# A nanobody against a DUF5615 domain-containing protein

An arginine projected from a helix at the centre of the binding site, offering both a positive charge for pairing and a long hydrocarbon stem for packing. It belonged to the target, a DUF5615 domain-containing protein from Flavobacteriaceae, and the binder was a nanobody (VHH). All structures and binding effects described here were computed rather than measured.

Target sequence: MKLLLDENLPKKLKYRFPSTFNLITVPELEWGGVKNGDLLKKMNDENLKVLISIDKSFNHQQNLITHSVCLIVLKAKDNRYETLLKFMPKLLSVLNNALDPGVILIEQ

Starting nanobody: DVQLQESGGGLVQAGGSLRLSCAASGSISDFFEMGWWRQAPGKEREFVARIFILGIKDLADSVKGRFTISIDSAENTLALQMNRLKPEDTAVYYCFAVDYNEYWGQGTQVTVSS

The two are predicted to dock like this:
């Protein structure tokens, strides 16, 4: 399963996922600085269906459905690797299920 | 604080087997990821095997079919069963675990003679 990590997430986080997931970062796609609406369109064009972020600004439900994107929002206080590690158990559990377009909020 | 301690290393002939164990000072069930990395002299540390919550396992291609990773809940240990050992498997083997922090053991030497 392909998963896109939002540009403000630490690249090191990709190493904490099982190899069953294909983790891609926004910089690896050279999409740095792409605005929210344009990002969802690019994801749809590339058949990327899952975005992991701490930024709720993507969470307009209709835009996500239109572009067939599941947004997983980690309700973290900041984007530090050590902070985001705390979310990994719940994140991996969510990813073990079928994902529909829309928003999933993960709290610590 | 969590402490990890490896055991079971040693000298073995090619084709032989060894079983490594990693004991944790806290409950091993608190980690979402545990595994083994190794470092041969003059080389960078490399991934060997890991196990995640929900039982998902990753193994490096070089050890698939030869090594098995498992958790022994009763003994509170992570284990690495190493079969059909090759001289190329000679390294210091480190236990690794992640909960809200990353933890590393001190390592145990495995030496495979031809």
């Amino acid at each position: 399963m392909k998963l896109l990590l939002d540009e403000n997430l630490p690249k090191k986080l990709k190493y904490r996922f099982p190899s069953t997931f294909n983790l891609i970062t926004v910089p690896e796609l050279e999409w740095g600085g792409v605005k929210n609406g344009d990002l969802l369109k690019k994801m749809n064009d590339e058949n990327l269906k899952v975005l992991i972020s701490i930024d709720k600004s993507f969470n307009h439900q209709q835009n996500l459905i239109t572009h067939s994107v599941c947004l997983i929002v980690l309700k973290a206080k900041d984007n530090r690797y050590e902070t985001l590690l705390k979310f990994m158990p719940k994140l991996l559990s969510v990813l073990n299920n079928a994902l529909d377009p829309g928003v999933i909020l993960i709290e610590q | 604080d969590v402490q990890l301690q490896e055991s079971g290393g040693g000298l073995v002939q090619a084709g032989g087997s060894l079983r490594l164990s990693c004991a944790a000072s806290g409950s091993i069930s608190d980690f979402f990821e545990m595994g083994w990395w190794r470092q041969a002299p003059g080389k960078e540390r490399e991934f060997v095997a890991r196990i995640f919550i929900l039982g998902i396992k990753d193994l490096a291609d070089s050890v698939k079919g030869r090594f098995t990773i498992s958790i022994d809940s009763a003994e509170n240990t992570l284990a690495l069963q190493m079969n059909r050992l090759k001289p190329e498997d000679t390294a210091v083997y480190y236990c690794f675990a992640v909960d809200y922090n990353e933890y590393w053991g001190q390592g145990t030497q495995v030496t495979v003679s031809s």

Residues are numbered sequentially along each chain, not by an antibody scheme. The arginine was target R16, which formed salt bridges with binder E33 in CDR1 and E102 in CDR3. Beside it lay a helical face, including target L85, M88, P89 and L92, and a loop running from target F17 to T20. In each round, substitutions were made in the parent sequence, meaning the best design so far, and the variant was compared with it.

## The helical face and the adjoining loop

In round 1, F32→M/Y100→R ranked worse. Binder F32 had spread its ring across target R16, L85, M88, P89 and L92. Methionine kept most of this packing but missed L85, and binder I53 lost contact with target P89. In CDR3, the new arginine lay against target K86 as the tyrosine had, bringing like charges together. Either a poorer hydrophobic fit or repulsion could have been responsible.

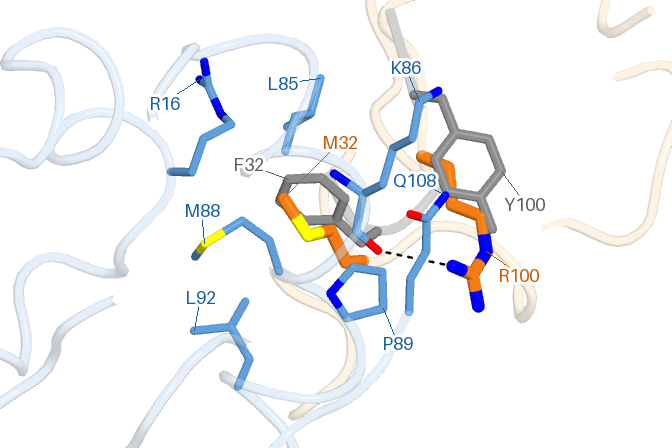
F32→M/Y100→R beside target R16, L85, K86, M88, P89 and L92, with old side chains gray, new ones orange and target residues blue. Throughout, dashed lines are the polar contacts of just the one model drawn; a bond that most other predictions lack is treated as absent in the text.

Round 2 introduced F52→Y/F96→Y, and predicted affinity decreased sharply. In CDR2, F52 had packed against target R16, F17 and P18. Tyrosine formed a hydrogen bond to the R16 backbone and reached target L92, but no longer touched F17. Binder I53 and L54 also lost their contacts with target P89 and N96, respectively. Binder F96 had only grazed the target arginine, and its replacement made no lasting contact.

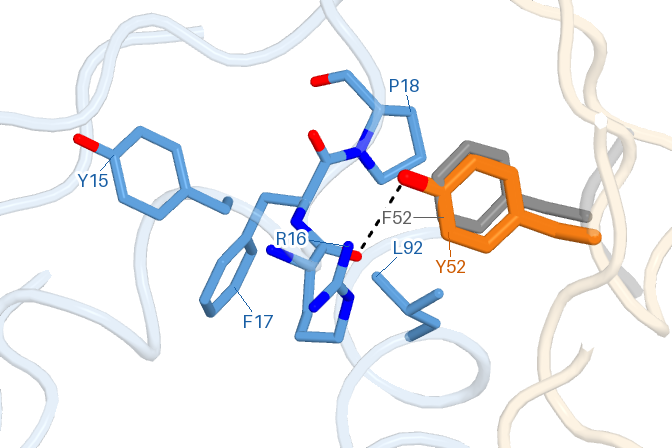
F52→Y beside target R16, F17, P18 and L92.

With F52→Y/I53→V, round 3 ranked far worse. Y52 made the same contacts as in the previous round, while the shorter V53 no longer reached target P89. Binder L54 shifted from target N96 to L92. The repeated pattern suggested that accommodating the tyrosine hydroxyl disturbed CDR2 packing, although this substitution was never tested alone.

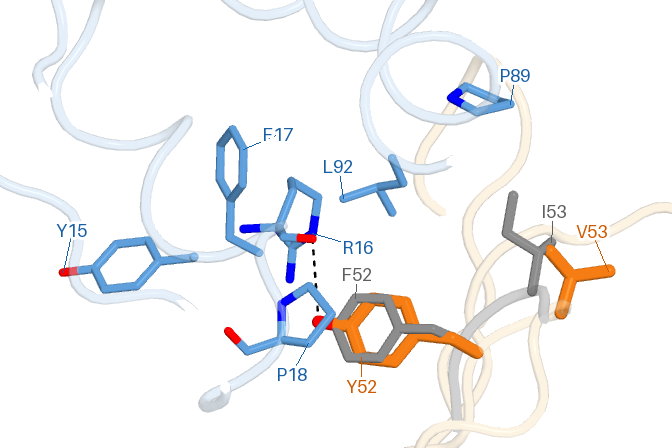
F52→Y/I53→V beside target R16, F17, P18, P89 and L92.

The round 4 variant, F32→T/E33→D, was predicted to bind more weakly. Binder D33 preserved the salt bridge to target R16 despite its shorter reach. Threonine, however, touched only M88 of the broad target patch that F32 had covered. Lost hydrophobic packing was the likelier cause, and a new contact between binder L54 and target L92 evidently did not make up for it.

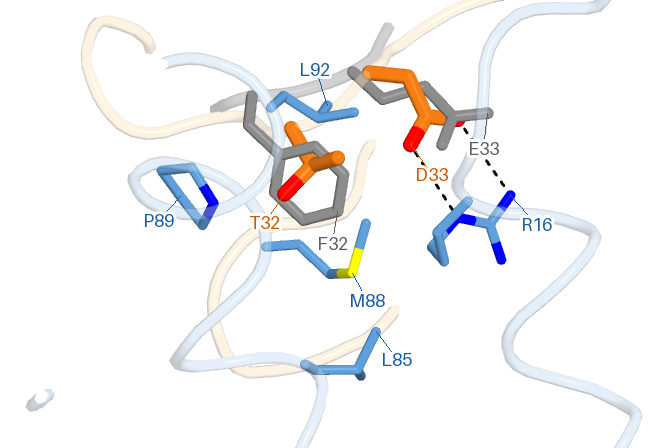
F32→T/E33→D beside target R16, L85, M88, P89 and L92.

## The loop serine and the CDR3 side

D58→P/F96→L, in round 5, was much less likely to bind, by the model. Binder D58 had packed against target P18 and S19 and formed hydrogen bonds to both the backbone and side chain of S19. Proline cannot supply those bonds and also constrains the backbone. Leucine replaced a ring at the margin of target R16. The variant had no reliable predicted pose, so its contacts could not be examined.

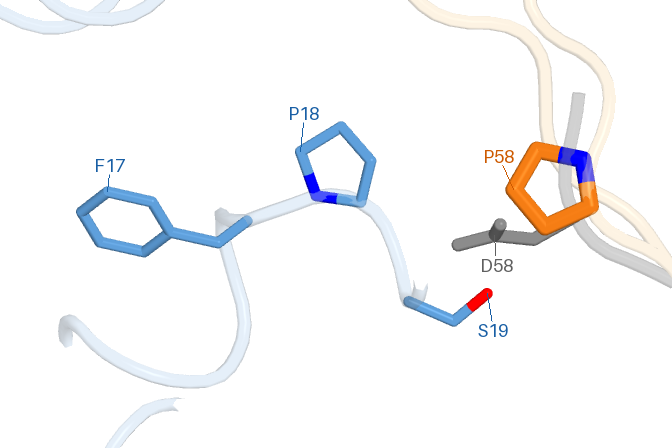
D58→P near target F17, P18 and S19, with the variant overlaid on the parent's pose.

Round 6 combined D58→P/E102→I and ranked far worse. Besides removing the carboxylate at target S19, it removed the one that paired with target R16 and accepted a hydrogen bond from target Y81. Isoleucine can do neither. No dependable complex emerged, plausibly because polar anchors on opposite sides of the site were lost together.

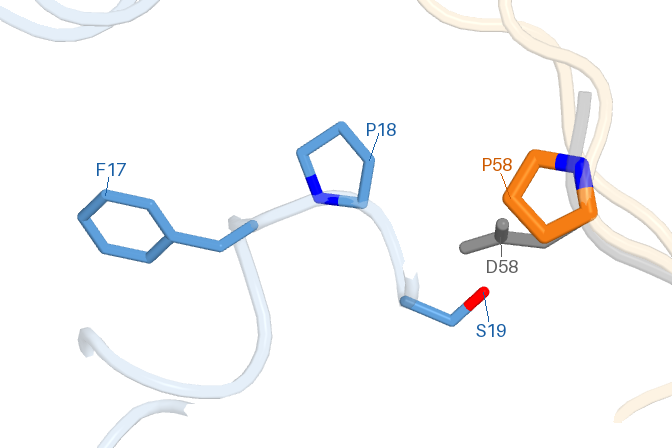
D58→P beside target F17, P18 and S19, shown with the variant superimposed on the parent's pose.

## CDR2 and CDR1 along the helix

In round 7, L54→Y/Y100→N increased predicted affinity. Binder L54 had rested against target N96, whereas tyrosine packed against target S93 and formed a hydrogen bond with it. A ring bearing a hydroxyl may have suited this more polar stretch of the helix. Binder N100 kept the contact with target K86, showing that it did not require an aromatic side chain. The individual contributions could not be separated, and both substitutions entered the parent sequence.

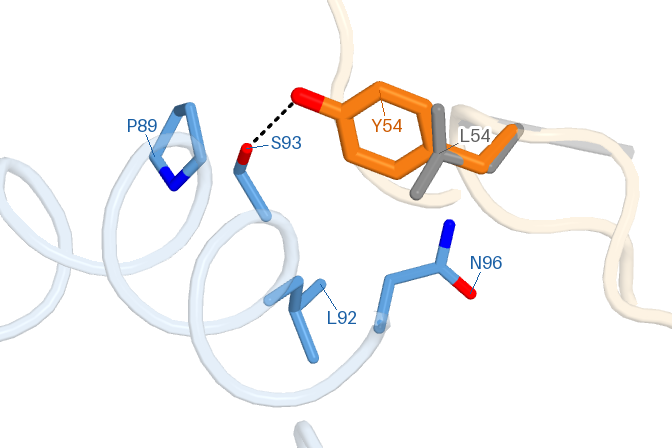
L54→Y beside target P89, L92, S93 and N96.

F32→E/Y54→H was expected to hurt binding greatly in round 8. Glutamate put a charge where binder F32 had covered a mostly hydrophobic patch, and burying a carboxylate is costly. Histidine, being shorter than tyrosine, might not have reached target S93. These remained inferences, because the model could not place the variant with confidence.

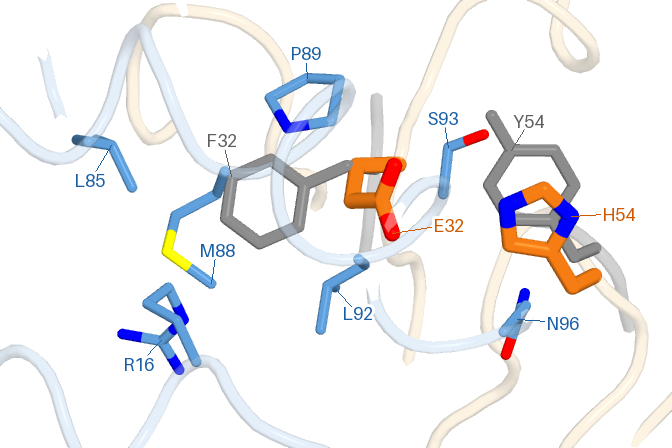
F32→E/Y54→H beside target R16, L85, M88, P89, L92 and S93.

Round 9 brought F32→K/D58→E, which ranked far worse. Lysine offered a positive charge to the same hydrophobic patch, close to the positive target R16. Glutamate retained the charge of binder D58 but added a methylene group, which could have spoiled the hydrogen-bond geometry at target S19. The pose was too uncertain to distinguish these explanations.

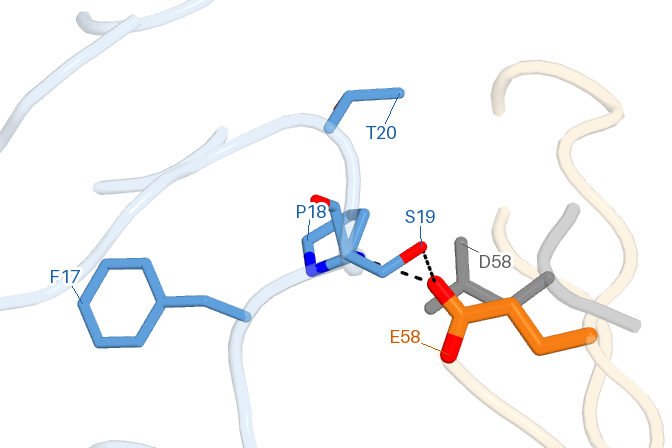
D58→E beside target F17, P18, S19 and T20.

Predicted affinity fell steeply in round 10 with E33→P/Y54→R. Proline removed the CDR1 partner of target R16 and may have distorted the binder's backbone next to F32. Arginine exchanged the ring at target S93 for a flexible, charged chain. No trustworthy binding arrangement was found.

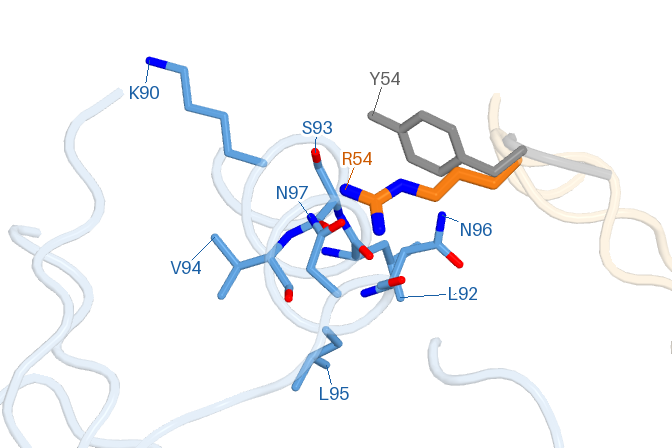
Y54→R near target L92, S93 and N96, with the variant overlaid on the parent's pose.

## Packing around the arginine and the loop proline

The substitutions of round 11, I56→V/V98→E, made binding much less likely, by the model. Binder I56 had packed against target P18, and valine offered less surface. Binder V98 had sat against target R16 and L85. Although glutamate might seem a natural partner for the arginine, it would have adjoined a leucine, with binder E33 and E102 already pairing with R16. Poor burial or crowded negative charge was plausible, but there was no reliable pose to check.

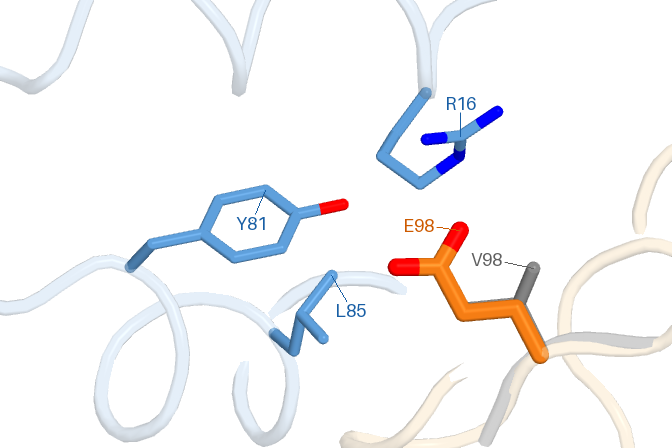
V98→E near target R16, Y81 and L85, with the variant superimposed on the parent's pose.

In round 12, F52→W/E102→I was predicted to bind far more weakly. Binder W52 kept target F17 and P18 but traded packing on R16 for a hydrogen bond to its backbone. Binder I102 only brushed target R16 and Y81, losing the salt bridge and hydrogen bond, and binder V98 came away from target R16 and L85. As with tyrosine at position 52, a new backbone hydrogen bond accompanied lost packing and a poorer ranking.

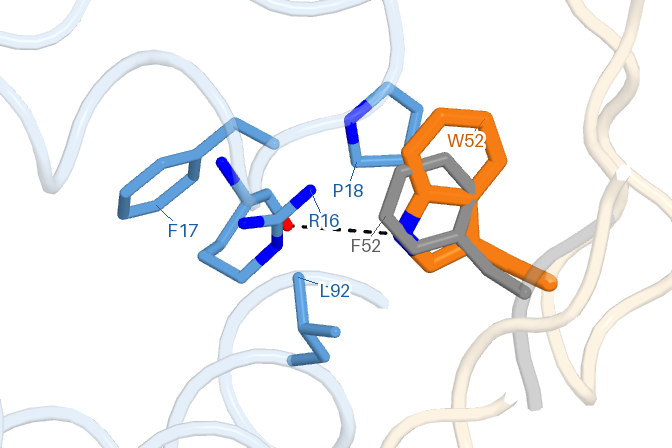
F52→W beside target R16, F17, P18 and L92.

Y54→D/I56→M ranked far worse in round 13. Aspartate can accept a hydrogen bond, but it lacks the reach and flat surface that binder Y54 had presented to target S93. Methionine replaced a branched side chain at target P18 with a more flexible one. With the pose unresolved, neither could be singled out.

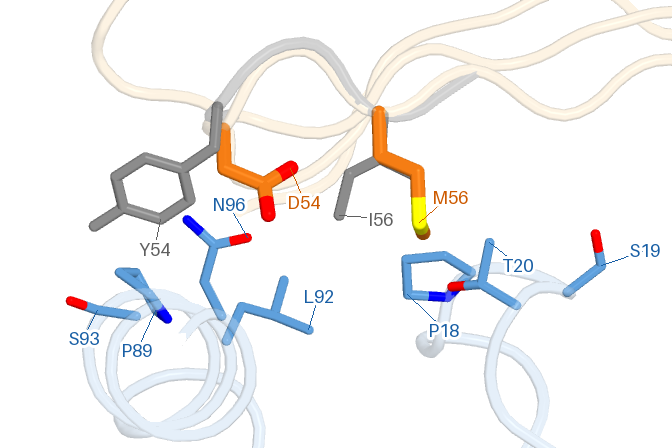
Y54→D/I56→M near target P18, S19, L92, S93 and N96, with the variant overlaid on the parent's pose.

## Polar contacts along the target loop

Round 14, F32→M/R50→M, produced a large decrease in predicted affinity. Binder R50 in CDR2 had donated hydrogen bonds to the backbone of target Y15 and F17, despite lying near the like charge of R16. Methionine removed that repulsion along with the bonds. M32 had still allowed a defined pose in round 1, whereas this variant had none. That suggested R50 was useful, although the parent sequences also differed.

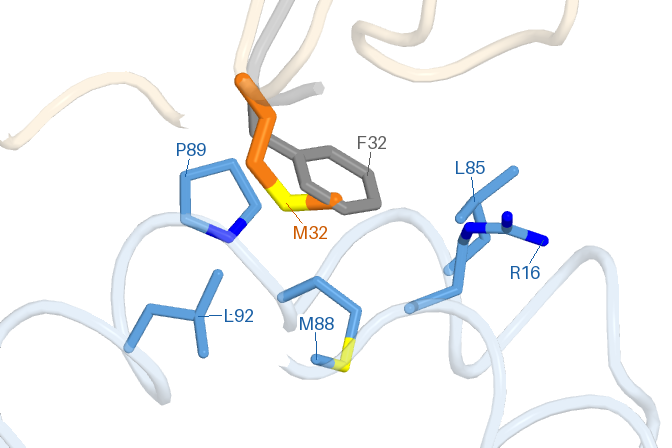
F32→M beside target R16, L85, M88, P89 and L92.

The model ranked F32→P/D58→E far worse in round 15. Proline is nonpolar, but its small ring could hardly span the target surface from R16 to L92 as binder F32 had. The longer acid again stood where D58 had bonded to target S19. The complex could not be modelled reliably.

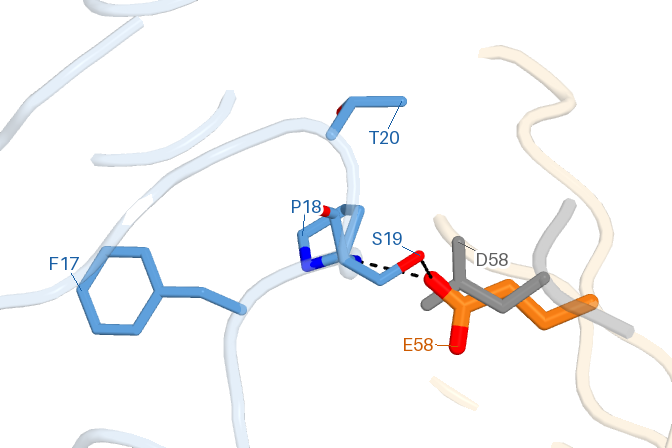
D58→E next to target F17, P18, S19 and T20.

D58→Q/N101→M, in round 16, was expected to hurt binding. Here the contacts were informative: binder Q58 merely grazed target S19, without the hydrogen bonds or the packing on P18. Position 101 in CDR3 barely met target L85 either before or after. The loss therefore probably came from position 58, where a short acid seemed to fit the target loop best.

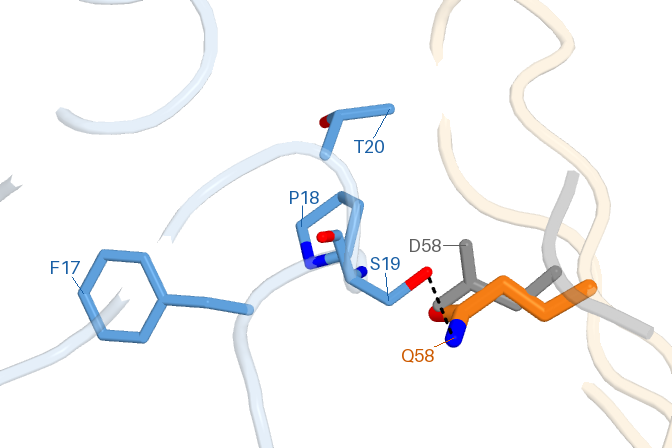
D58→Q beside target F17, P18, S19 and T20.

## The rim of the arginine site

For round 17, F52→R/F96→L was predicted to bind much more weakly. The substitution at 52 replaced the ring lying on target R16, F17 and P18 with a positive charge, near binder R50 as well. Leucine again replaced the marginal binder F96. Repulsion and lost packing were reasonable suspects, though no credible pose was obtained.

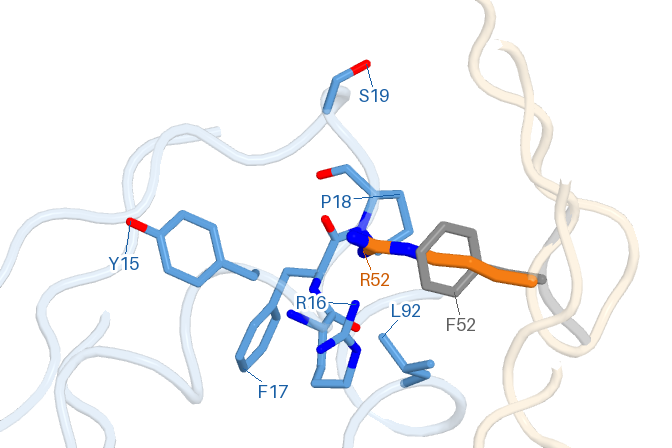
F52→R near target R16, F17 and P18, with the variant superimposed on the parent's pose.

Round 18 introduced D99→S/N100→S and ranked better. Binder position 99 still only grazed target L85, and S100 packed against target K86 as asparagine had. The new contact appeared elsewhere, as binder F96 settled onto target R16. Small, neutral side chains may have let CDR3 sit more closely, but the contacts did not establish this. Both substitutions were retained.

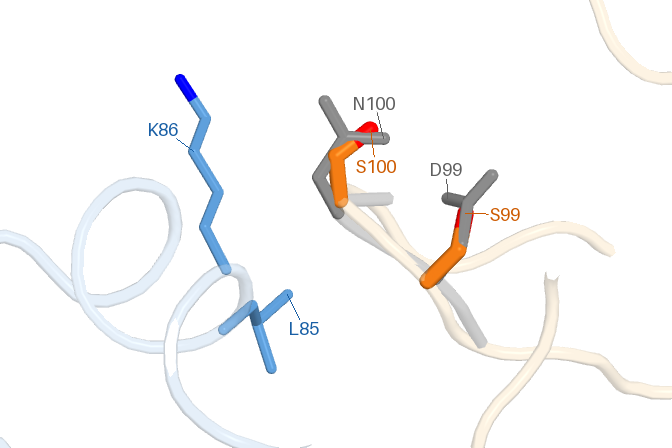
D99→S/N100→S beside target L85 and K86.

## What the target wants from a binder

The round 18 design was the best overall. It differed from the start by L54→Y/D99→S/Y100→S, ranked far better, and had a confidently predicted interface, in which binder Y54 also packed on target L92.

Final nanobody: DVQLQESGGGLVQAGGSLRLSCAASGSISDFFEMGWWRQAPGKEREFVARIFIYGIKDLADSVKGRFTISIDSAENTLALQMNRLKPEDTAVYYCFAVSSNEYWGQGTQVTVSS

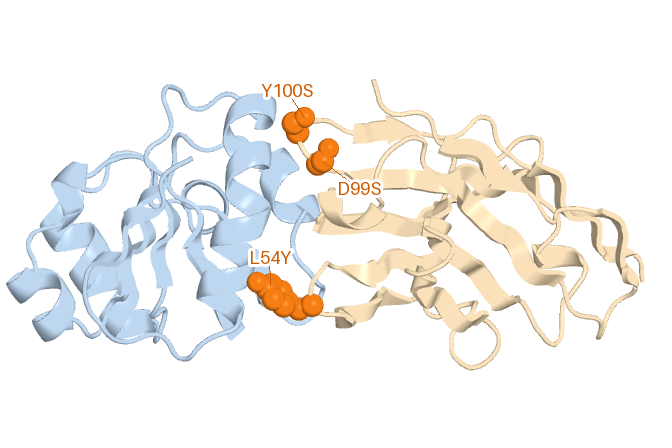
The final complex, with the target pale blue, the binder pale orange and side chains that differ from the start as orange spheres.

The predictions favored surrounding target R16 with both charge and packing: acids at binder positions 33 and 102, and nonpolar side chains at 32, 52, 96 and 98. Phenylalanine suited position 32, spanning the hydrophobic helical face, and position 52, lying against the target loop. That loop also called for binder R50 to bond to its backbone, I56 to cover P18, and the short D58 to engage S19. Along the helix, the favored design had binder I53 on target P89, Y54 bonding to target S93, and small, neutral residues at 99 and 100.

Because substitutions came in pairs, these preferences are inferences. The predictions argued against small or charged residues at binder position 32, larger or more polar ones at 52, an acid at 98, and removing the polar anchors at 33, 50, 58 or 102. A new hydrogen bond was a poor trade when established packing was lost with it.